# Exploring a nanobody interface with a Rap1a immunity protein domain

The surface this nanobody covers is mostly helical. One stretch of the target displays methionine and leucine among polar and charged side chains, while a second contributes an arginine, a glutamine and, in the adjoining loop, a phenylalanine. The target is a Rap1a immunity protein domain-containing protein from Sphingomonadales.

Target sequence: MKLKVLIVLAALMGSSNLPASASDTPRFDGKALLQQCDSAEPLIAMSCWSFITGVLEGSLATSAAREEKPIICLPEVYSQRMIRDSVLAWIRLNEQYQPLSSGPLVTQAMRRQFPCNSD

Starting nanobody: QVQLQESGGGLVQAGGSLRLSCTASGRTDSVVSMGWFRQAPGKDREFVAAINRLNGSTDNAGSVKGRFTISRDNAKNTVYLQMNSLKPEDTAVYYCAASALLRMNSVEDVDYWGQGTQVTVSS

The predicted pose of the binder on its target:
């Protein structure tokens, strides 16, 4: 009972934090992502890295599962820092897109930074 | 916003050397690559050289390969273009350029431009 009660209370508290206009605003937008990425708290900053990696890996896995060309093409030599820093630079430049959902936003940044050549 | 300040242009004799500098200020965490384009009178602005500030890799236009070297000082948000063995054909306005992209080698890739500095190579 005690553990189940804690889980229910945490879920309800999470739901009550949604803003009144949540139906028109993504739950996790680019501004929120940048706040995580700029955080001095290590666990919060790790959430930024994990989100960006998750979007990349999800895109690659989806293309592979569908037997389609990937939409993001990493160079043979890369680092996680290069991926993160270039994606964030593009998002910081494009302030007009920061209110959009972080998943599509990160995907677009990656497509811009790591295009697939279609010669 | 990012501001780019060029310096180092001027008049030089053919075979001589110049060193251009460009310093970025403002919201420089949106800048991944920096470099130089040039525009000769009556011609389109063309790529000269760029450096990726994250890993230091460089790219040079074929016309300047072996003569021009781009380098960086990330602590100062500055890039340098060392121009050696200058020819009259190198006479142009040289524009500092910056981009959020990992590769910047065409005008379409550029997010910020400097005001330009004149380089004149006399024969």
């Amino acid at each position: 009972m005690k553990l189940k009660v804690l889980i229910v209370l945490a879920a309800l508290m999470g739901s009550s934090n949604l803003p009144a206009s949540a139906s028109d605003t993504p739950r996790f937008d680019g501004k929120a992502l940048l706040q995580q990425c700029d955080s001095a708290e290590p666990l919060i900053a790790m959430s930024c890295w994990s989100f960006i990696t998750g979007v990349l890996e999800g895109s690659l896995a989806t293309s592979a599962a569908r037997e389609e060309k990937p939409i993001i093409c990493l160079p043979e030599v890369y680092s996680q820092r290069m991926i993160r820093d270039s994606v964030l630079a593009w998002i910081r430049l494009n302030e007009q897109y920061q209110p959009l959902s972080s998943g599509p936003l990160v995907t677009q940044a990656m497509r811009r930074q790591f295009p697939c050549n279609s010669d | 916003q990012v501001q780019l300040q060029e310096s180092g242009g001027g008049l030089v004799q053919a075979g001589g050397s110049l060193r251009l500098s460009c310093t970025a200020s403002g919201r420089t965490d949106s800048v991944v690559s920096m470099g130089w384009f040039r525009q000769a009178p009556g011609k389109d602005r063309e790529f000269v050289a760029a450096i990726n500030r994250l890993n230091g890799s460089t790219d040079n236009a074929g016309s300047v390969k072996g003569r021009f070297t781009i380098s960086r000082d990330n602590a100062k948000n500055t890039v340098y273009l060392q121009m050696n063995s200058l020819k009259p054909e190198d006479t142009a306005v040289y524009y500092c350029a910056a981009s959020a992209l990992l590769r910047m080698n065409s005008v379409e890739d550029v997010d910020y431009w400097g005001q330009g500095t004149q380089v004149t190579v006399s024969s």

Every structure and binding effect described here is computed, not measured. Residues are numbered sequentially along each chain, without an antibody numbering scheme. All mutations fall in the nanobody's three binding loops, CDR1, CDR2 and CDR3, and target residues are always identified as such. Each variant is built on and compared with the current lead, the best design so far, beginning with the starting nanobody.

## 1. Y112->W

Y112 in CDR3 rests against target L93. What happens when it becomes tryptophan?

Prediction: The variant is predicted to bind more weakly and is set aside. W112 still meets target L93, so the contacts do not explain the loss.

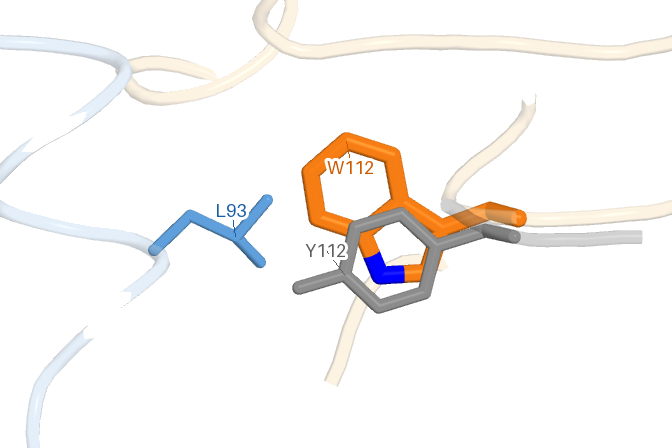
Y112->W beside target L93, with the old side chain in gray, the new one in orange and target residues in blue. Throughout, dashed lines are the polar contacts of just the one model drawn; some don't hold up in repeat predictions, and the text doesn't count them.

## 2. L54->Y and L101->E

L54 in CDR2 lies against target M82, D85 and S86, and L101 in CDR3 against target R112. How do tyrosine and glutamate fare in their places?

Prediction: This pair is expected to bind much more weakly, so the current lead stays. No reliable complex emerges. Glutamate could in principle pair with arginine, but losing leucine's nonpolar surface may cost more, or the tyrosine may fit poorly.

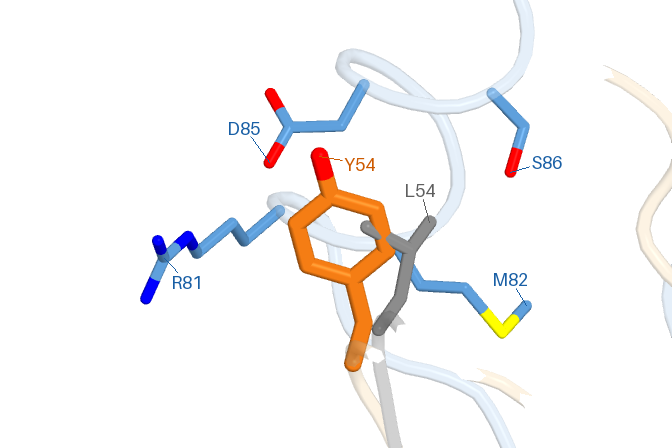
L54->Y with target R81, M82, D85 and S86.

## 3. V32->H and L101->Q

V32 in CDR1 only grazes target S86 and A89, while L101 leans on target R112. What follows from histidine at 32 and glutamine at 101?

Prediction: The nanobody is predicted to bind far more weakly, and neither mutation is kept. Its placement on the target is uncertain. Both mutations make a hydrophobic side chain more polar, and this variant cannot separate their effects.

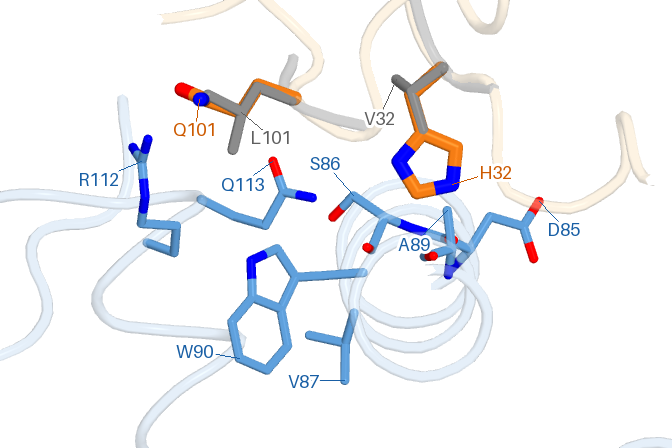
V32->H and L101->Q laid onto the current lead's pose, with target D85, S86, V87, A89, W90, R112 and Q113.

## 4. L102->V

L102 in CDR3 touches target M82, S86, Q113 and F114, and makes a backbone hydrogen bond to that glutamine. What does the shorter valine do here?

Prediction: The variant is predicted to bind more tightly and becomes the current lead. V102 keeps the hydrogen bond and the contacts with target Q113 and F114. It gives up target M82 and S86, while binder N55 now reaches the methionine. A smaller side chain may let the neighboring loops settle more comfortably.

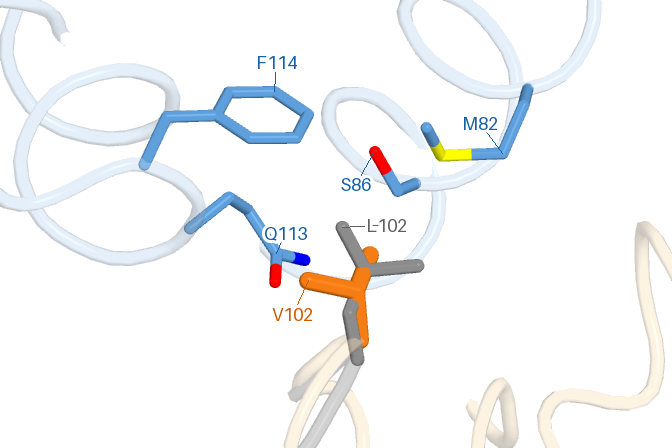
L102->V among target M82, S86, Q113 and F114.

## 5. V32->H

In the current lead, V32 sits against target S86. What is the effect of histidine on its own?

Prediction: With this single mutation, the design is expected to bind much more weakly, so valine stays. The complex cannot be modelled with confidence. The bulkier, more polar ring probably suits this space less well than a compact valine.

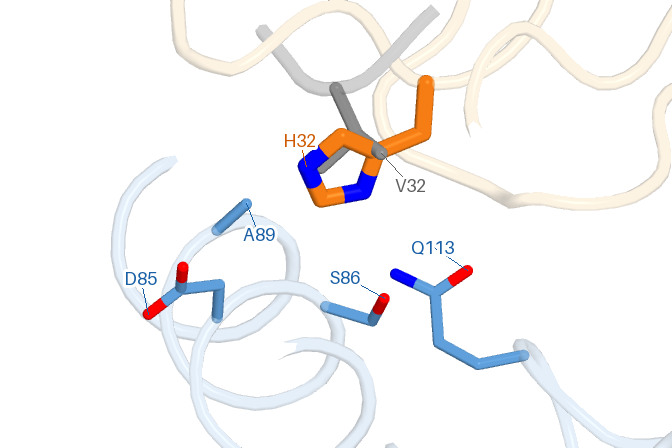
V32->H with target D85, S86, A89 and Q113.

## 6. L101->Y

L101 contacts target R112. How does tyrosine compare with leucine beside this arginine?

Prediction: The tyrosine variant is predicted to bind far more weakly and is dropped. It has no dependable bound structure. Aromatic rings can stack on arginine, but that takes the right geometry, and this site seems to prefer leucine's shape.

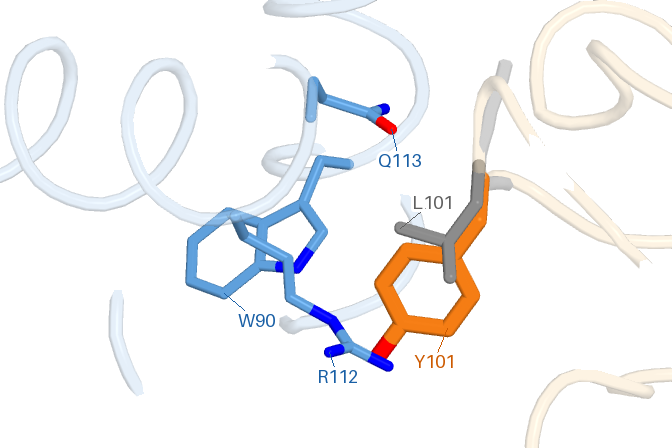
L101->Y with target W90, R112 and Q113.

## 7. L101->N and R103->K

L101 lies against target R112, whereas R103, also in CDR3, has no lasting contact with the target. What if they become asparagine and lysine?

Prediction: The current lead stands, as the variant is computed to bind much more weakly. Its contacts cannot be established. Losing leucine's hydrophobic surface is a plausible cause, though R103 might matter by supporting the loop.

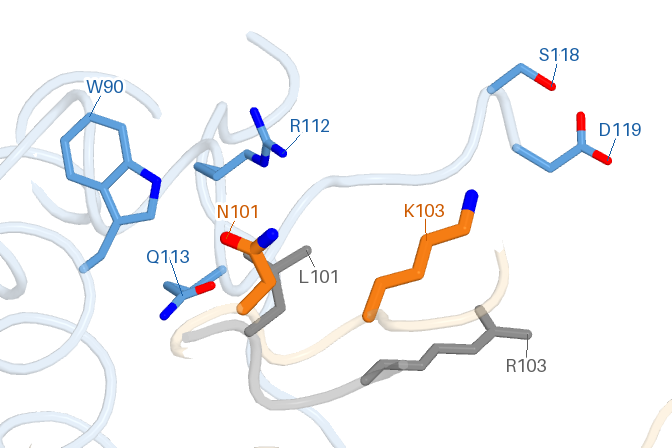
L101->N and R103->K with target W90, R112, Q113, S118 and D119.

## 8. D111->N

D111 in CDR3 touches target L93. What comes of asparagine, similar in shape but uncharged?

Prediction: The neutral version is predicted to bind more weakly, and aspartate is retained. N111 touches the same leucine, leaving no explanation in the contacts. Perhaps the charge helps hold CDR3 in shape.

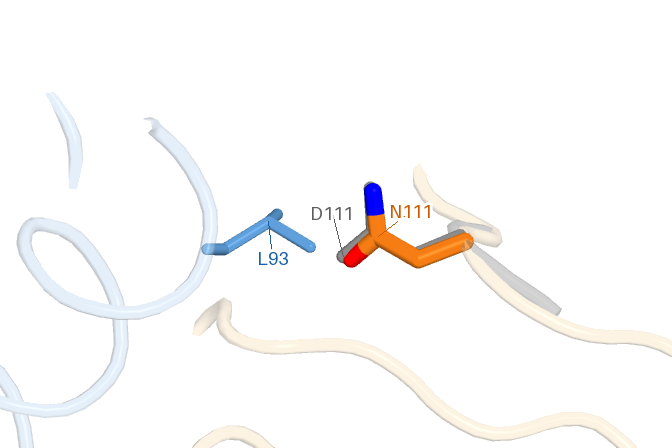
D111->N beside target L93.

## 9. L54->F and L101->I

L54 covers target M82, D85 and S86, and L101 meets target R112. How do two other hydrophobic residues, phenylalanine and isoleucine, perform?

Prediction: Together they give a design expected to bind far more weakly, and both leucines stay. No clear binding arrangement is found. Hydrophobicity alone seems insufficient at one or both sites, since a ring or a shifted branch point changes how a side chain fits.

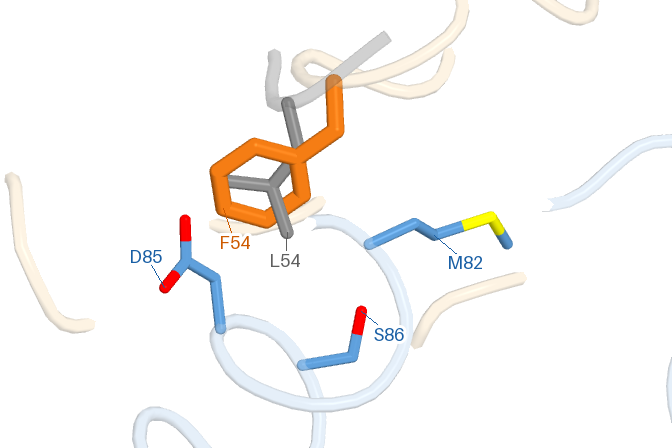
L54->F with target M82, D85 and S86.

## 10. V32->E and V102->I

V32 contacts target S86, while V102 touches target Q113 and F114 and forms its backbone hydrogen bond. What happens with glutamate at 32 and isoleucine at 102?

Prediction: This variant is predicted to bind much more weakly and is discarded. Its position on the target is unresolved. Glutamate may bring an unwelcome charge near target D85, or isoleucine may crowd its neighbors.

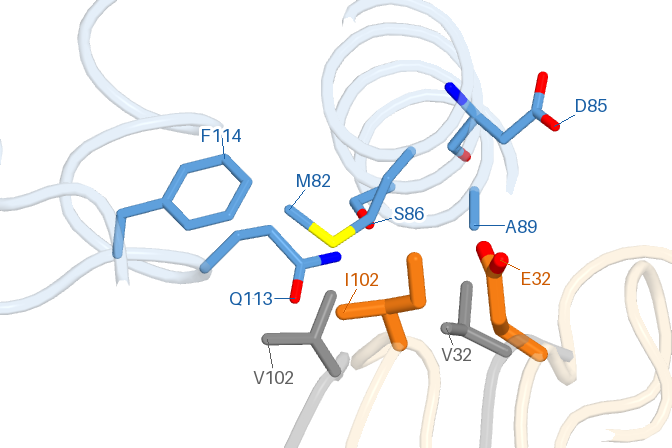
V32->E and V102->I with target M82, D85, S86, A89, Q113 and F114.

## 11. R27->W

R27 in CDR1 forms a salt bridge with target E95 and a hydrogen bond to the backbone of target R92. What does tryptophan do in its place?

Prediction: The nanobody is modelled to bind more weakly, so the current lead is unchanged. W27 finds no stable partner on the target, and binder D29 loses its salt bridge with target R92. A positive charge at 27 probably helps secure this part of CDR1.

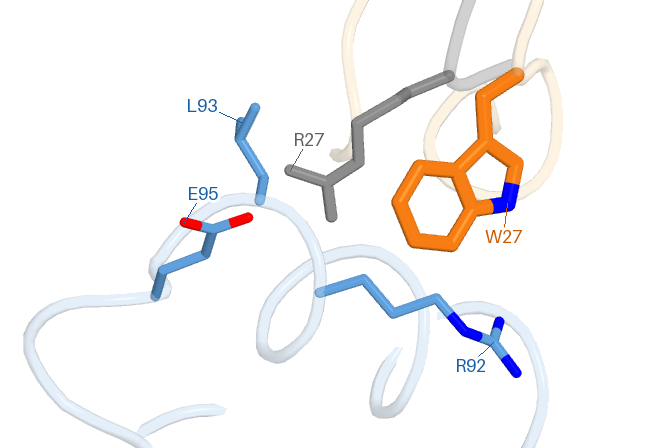
R27->W with target R92, L93 and E95.

## 12. L101->F and D111->Y

L101 rests on target R112, and D111 on target L93. How does CDR3 respond to aromatic rings at both positions?

Prediction: The result is expected to bind far more weakly, and neither ring is carried forward. There is no trustworthy complex to inspect. The loss resembles that of L101->Y, suggesting a poor fit for rings at 101, but replacing D111 may contribute too.

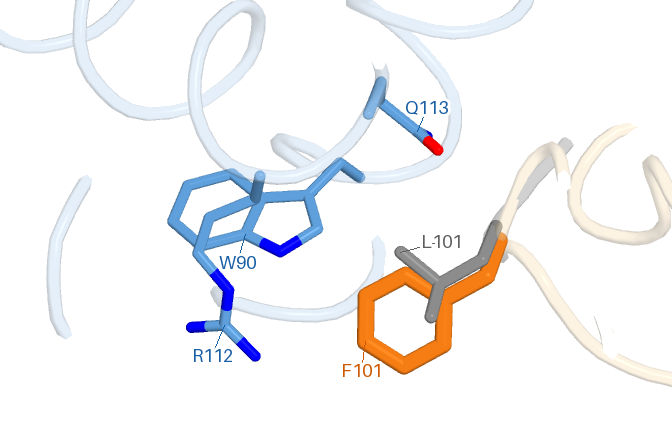
L101->F with target W90, R112 and Q113.

## 13. A100->L and D111->K

A100 in CDR3 makes a backbone hydrogen bond to target Q113 and, like D111, touches target L93. What if A100 grows to leucine while D111 reverses its charge?

Prediction: This combination is predicted to bind much more weakly and is left behind. How it would sit on the target is unclear. Leucine may overfill alanine's space, or lysine may unsettle CDR3.

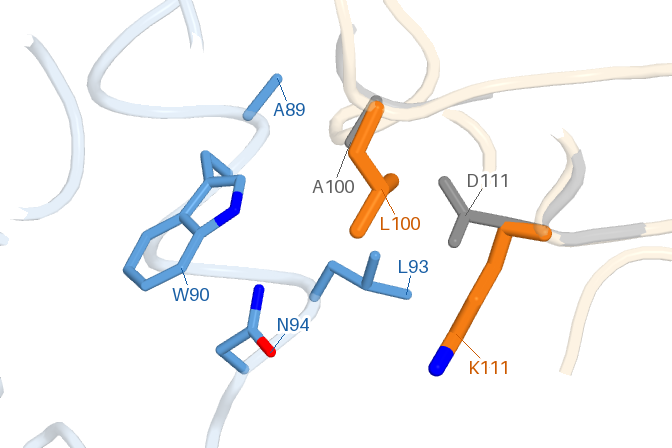
A100->L and D111->K laid onto the current lead's pose, with target A89, W90, L93 and N94.

## 14. R27->S and D29->Y

R27 pairs with target E95 and bonds to the backbone of target R92, while D29 in CDR1 lies against that arginine and forms a salt bridge with it. How do serine and tyrosine compare?

Prediction: The variant is computed to bind far more weakly, leaving the current lead in place. No convincing bound structure results. Removing both charged partners likely deprives CDR1 of its electrostatic match, though each mutation's share is unknown.

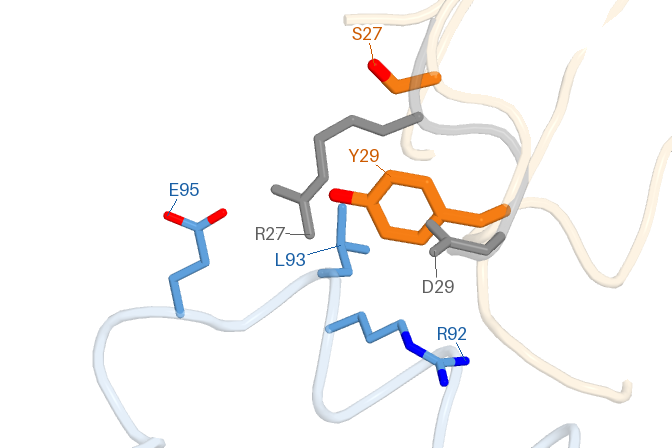
R27->S and D29->Y with target R92, L93 and E95.

## 15. R27->K and S30->W

R27 engages target E95 and the backbone of target R92, and S30 in CDR1 touches target L93. What follows from lysine at 27 and tryptophan at 30?

Prediction: The design is predicted to bind more tightly, and both mutations join V102 in the current lead. K27 keeps the salt bridge but not the backbone hydrogen bond, and W30 lies against target R92 and L93. Binder V32 loses contact with target S86, as does binder Y112 with target L93. The broad tryptophan ring may improve packing while lysine preserves the charge pair, but neither mutation is tested alone.

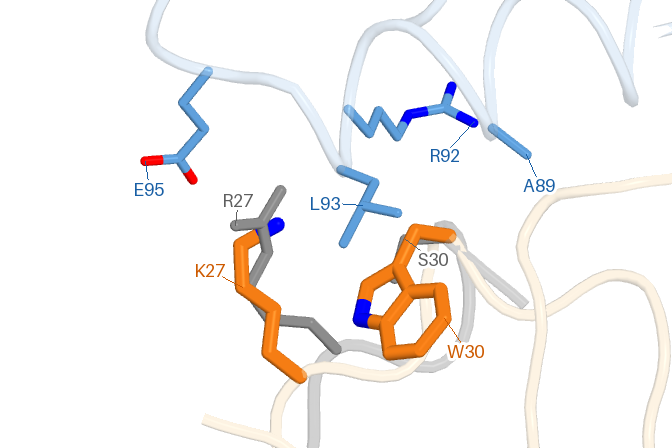
R27->K and S30->W with target A89, R92, L93 and E95.

## 16. V102->P

V102 now touches target F114 and retains its backbone hydrogen bond to target Q113. What is the effect of proline?

Prediction: With proline, the nanobody is expected to bind much more weakly, so V102 remains. The modelled complex is too uncertain to read. Proline lacks a backbone amide hydrogen and restricts the chain's shape, either of which could disrupt the hydrogen bond.

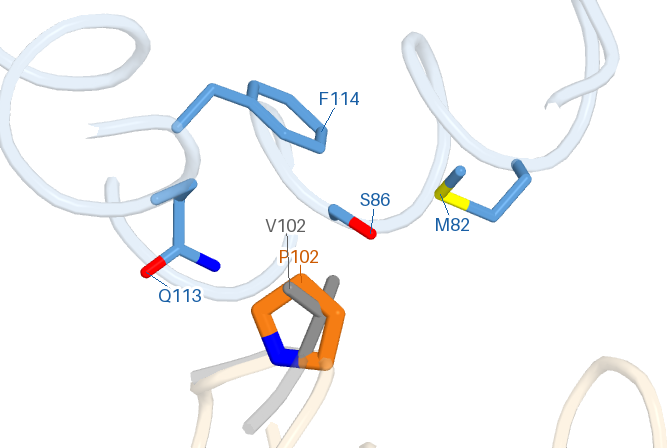
V102->P with target M82, S86, Q113 and F114.

## 17. L54->Q

L54 still lies across target M82, D85 and S86. How does glutamine fare on this partly polar patch?

Prediction: The variant is predicted to bind far more weakly and is not adopted. Q54 only brushes target M82 and D85, although binder A100 gains a contact with target W90. Leucine's close nonpolar fit seems more valuable here than the chance of a hydrogen bond.

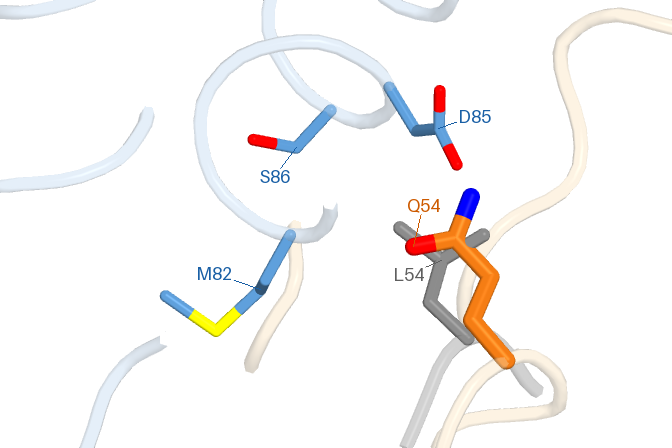
L54->Q with target M82, D85 and S86.

## 18. A100->V and L101->Q

A100 touches target L93 and makes a backbone hydrogen bond to target Q113, while L101 contacts target R112. What happens with valine and glutamine?

Prediction: The pair is computed to bind much more weakly, and the current lead holds. The nanobody cannot be placed reliably. Extra bulk at 100, added polarity at 101, or both may disturb this stretch of CDR3.

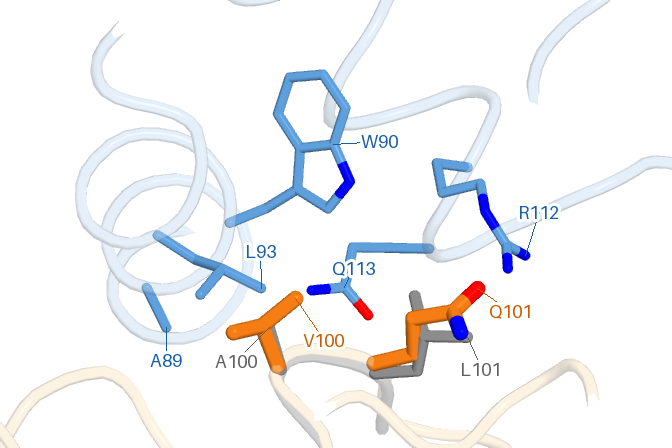
A100->V and L101->Q laid onto the current lead's pose, with target A89, W90, L93, R112 and Q113.

## What does this target want from a binder?

The best design is variant 15, which carries R27->K, S30->W and L102->V. It is predicted to bind much more tightly than the starting nanobody, and its interface is modelled with confidence.

Final nanobody: QVQLQESGGGLVQAGGSLRLSCTASGKTDWVVSMGWFRQAPGKDREFVAAINRLNGSTDNAGSVKGRFTISRDNAKNTVYLQMNSLKPEDTAVYYCAASALVRMNSVEDVDYWGQGTQVTVSS

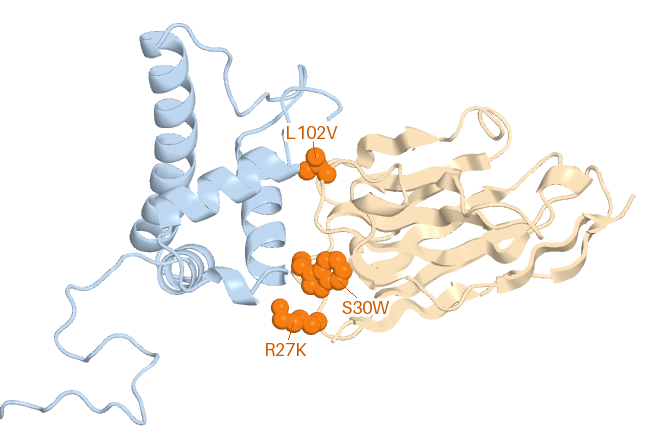
The whole final complex, with the target in pale blue, the binder in pale orange and the side chains that differ from the start as orange spheres.

In CDR1, the predictions favor a positive residue at 27 facing target E95 and, alongside lysine there, tryptophan at 30 against target R92 and L93. Aspartate remains at 29 beside that arginine. In CDR2, they favor leucine at 54 across target M82, D85 and S86.

In CDR3, they favor leucine at 101 against target R112, compact valine at 102 against target F114, and aspartate at 111 beside target L93. Positions 100 and 102 both make backbone hydrogen bonds to target Q113. Alanine appears to suit 100, although larger residues are tried there only alongside other mutations.

The single mutations argue against tryptophan at 27 or 112, histidine at 32, glutamine at 54, tyrosine at 101, proline at 102 and asparagine at 111. The most repeated warning concerns the two leucines: every variant that replaces L54 or L101, alone or in combination, is predicted to bind much more weakly.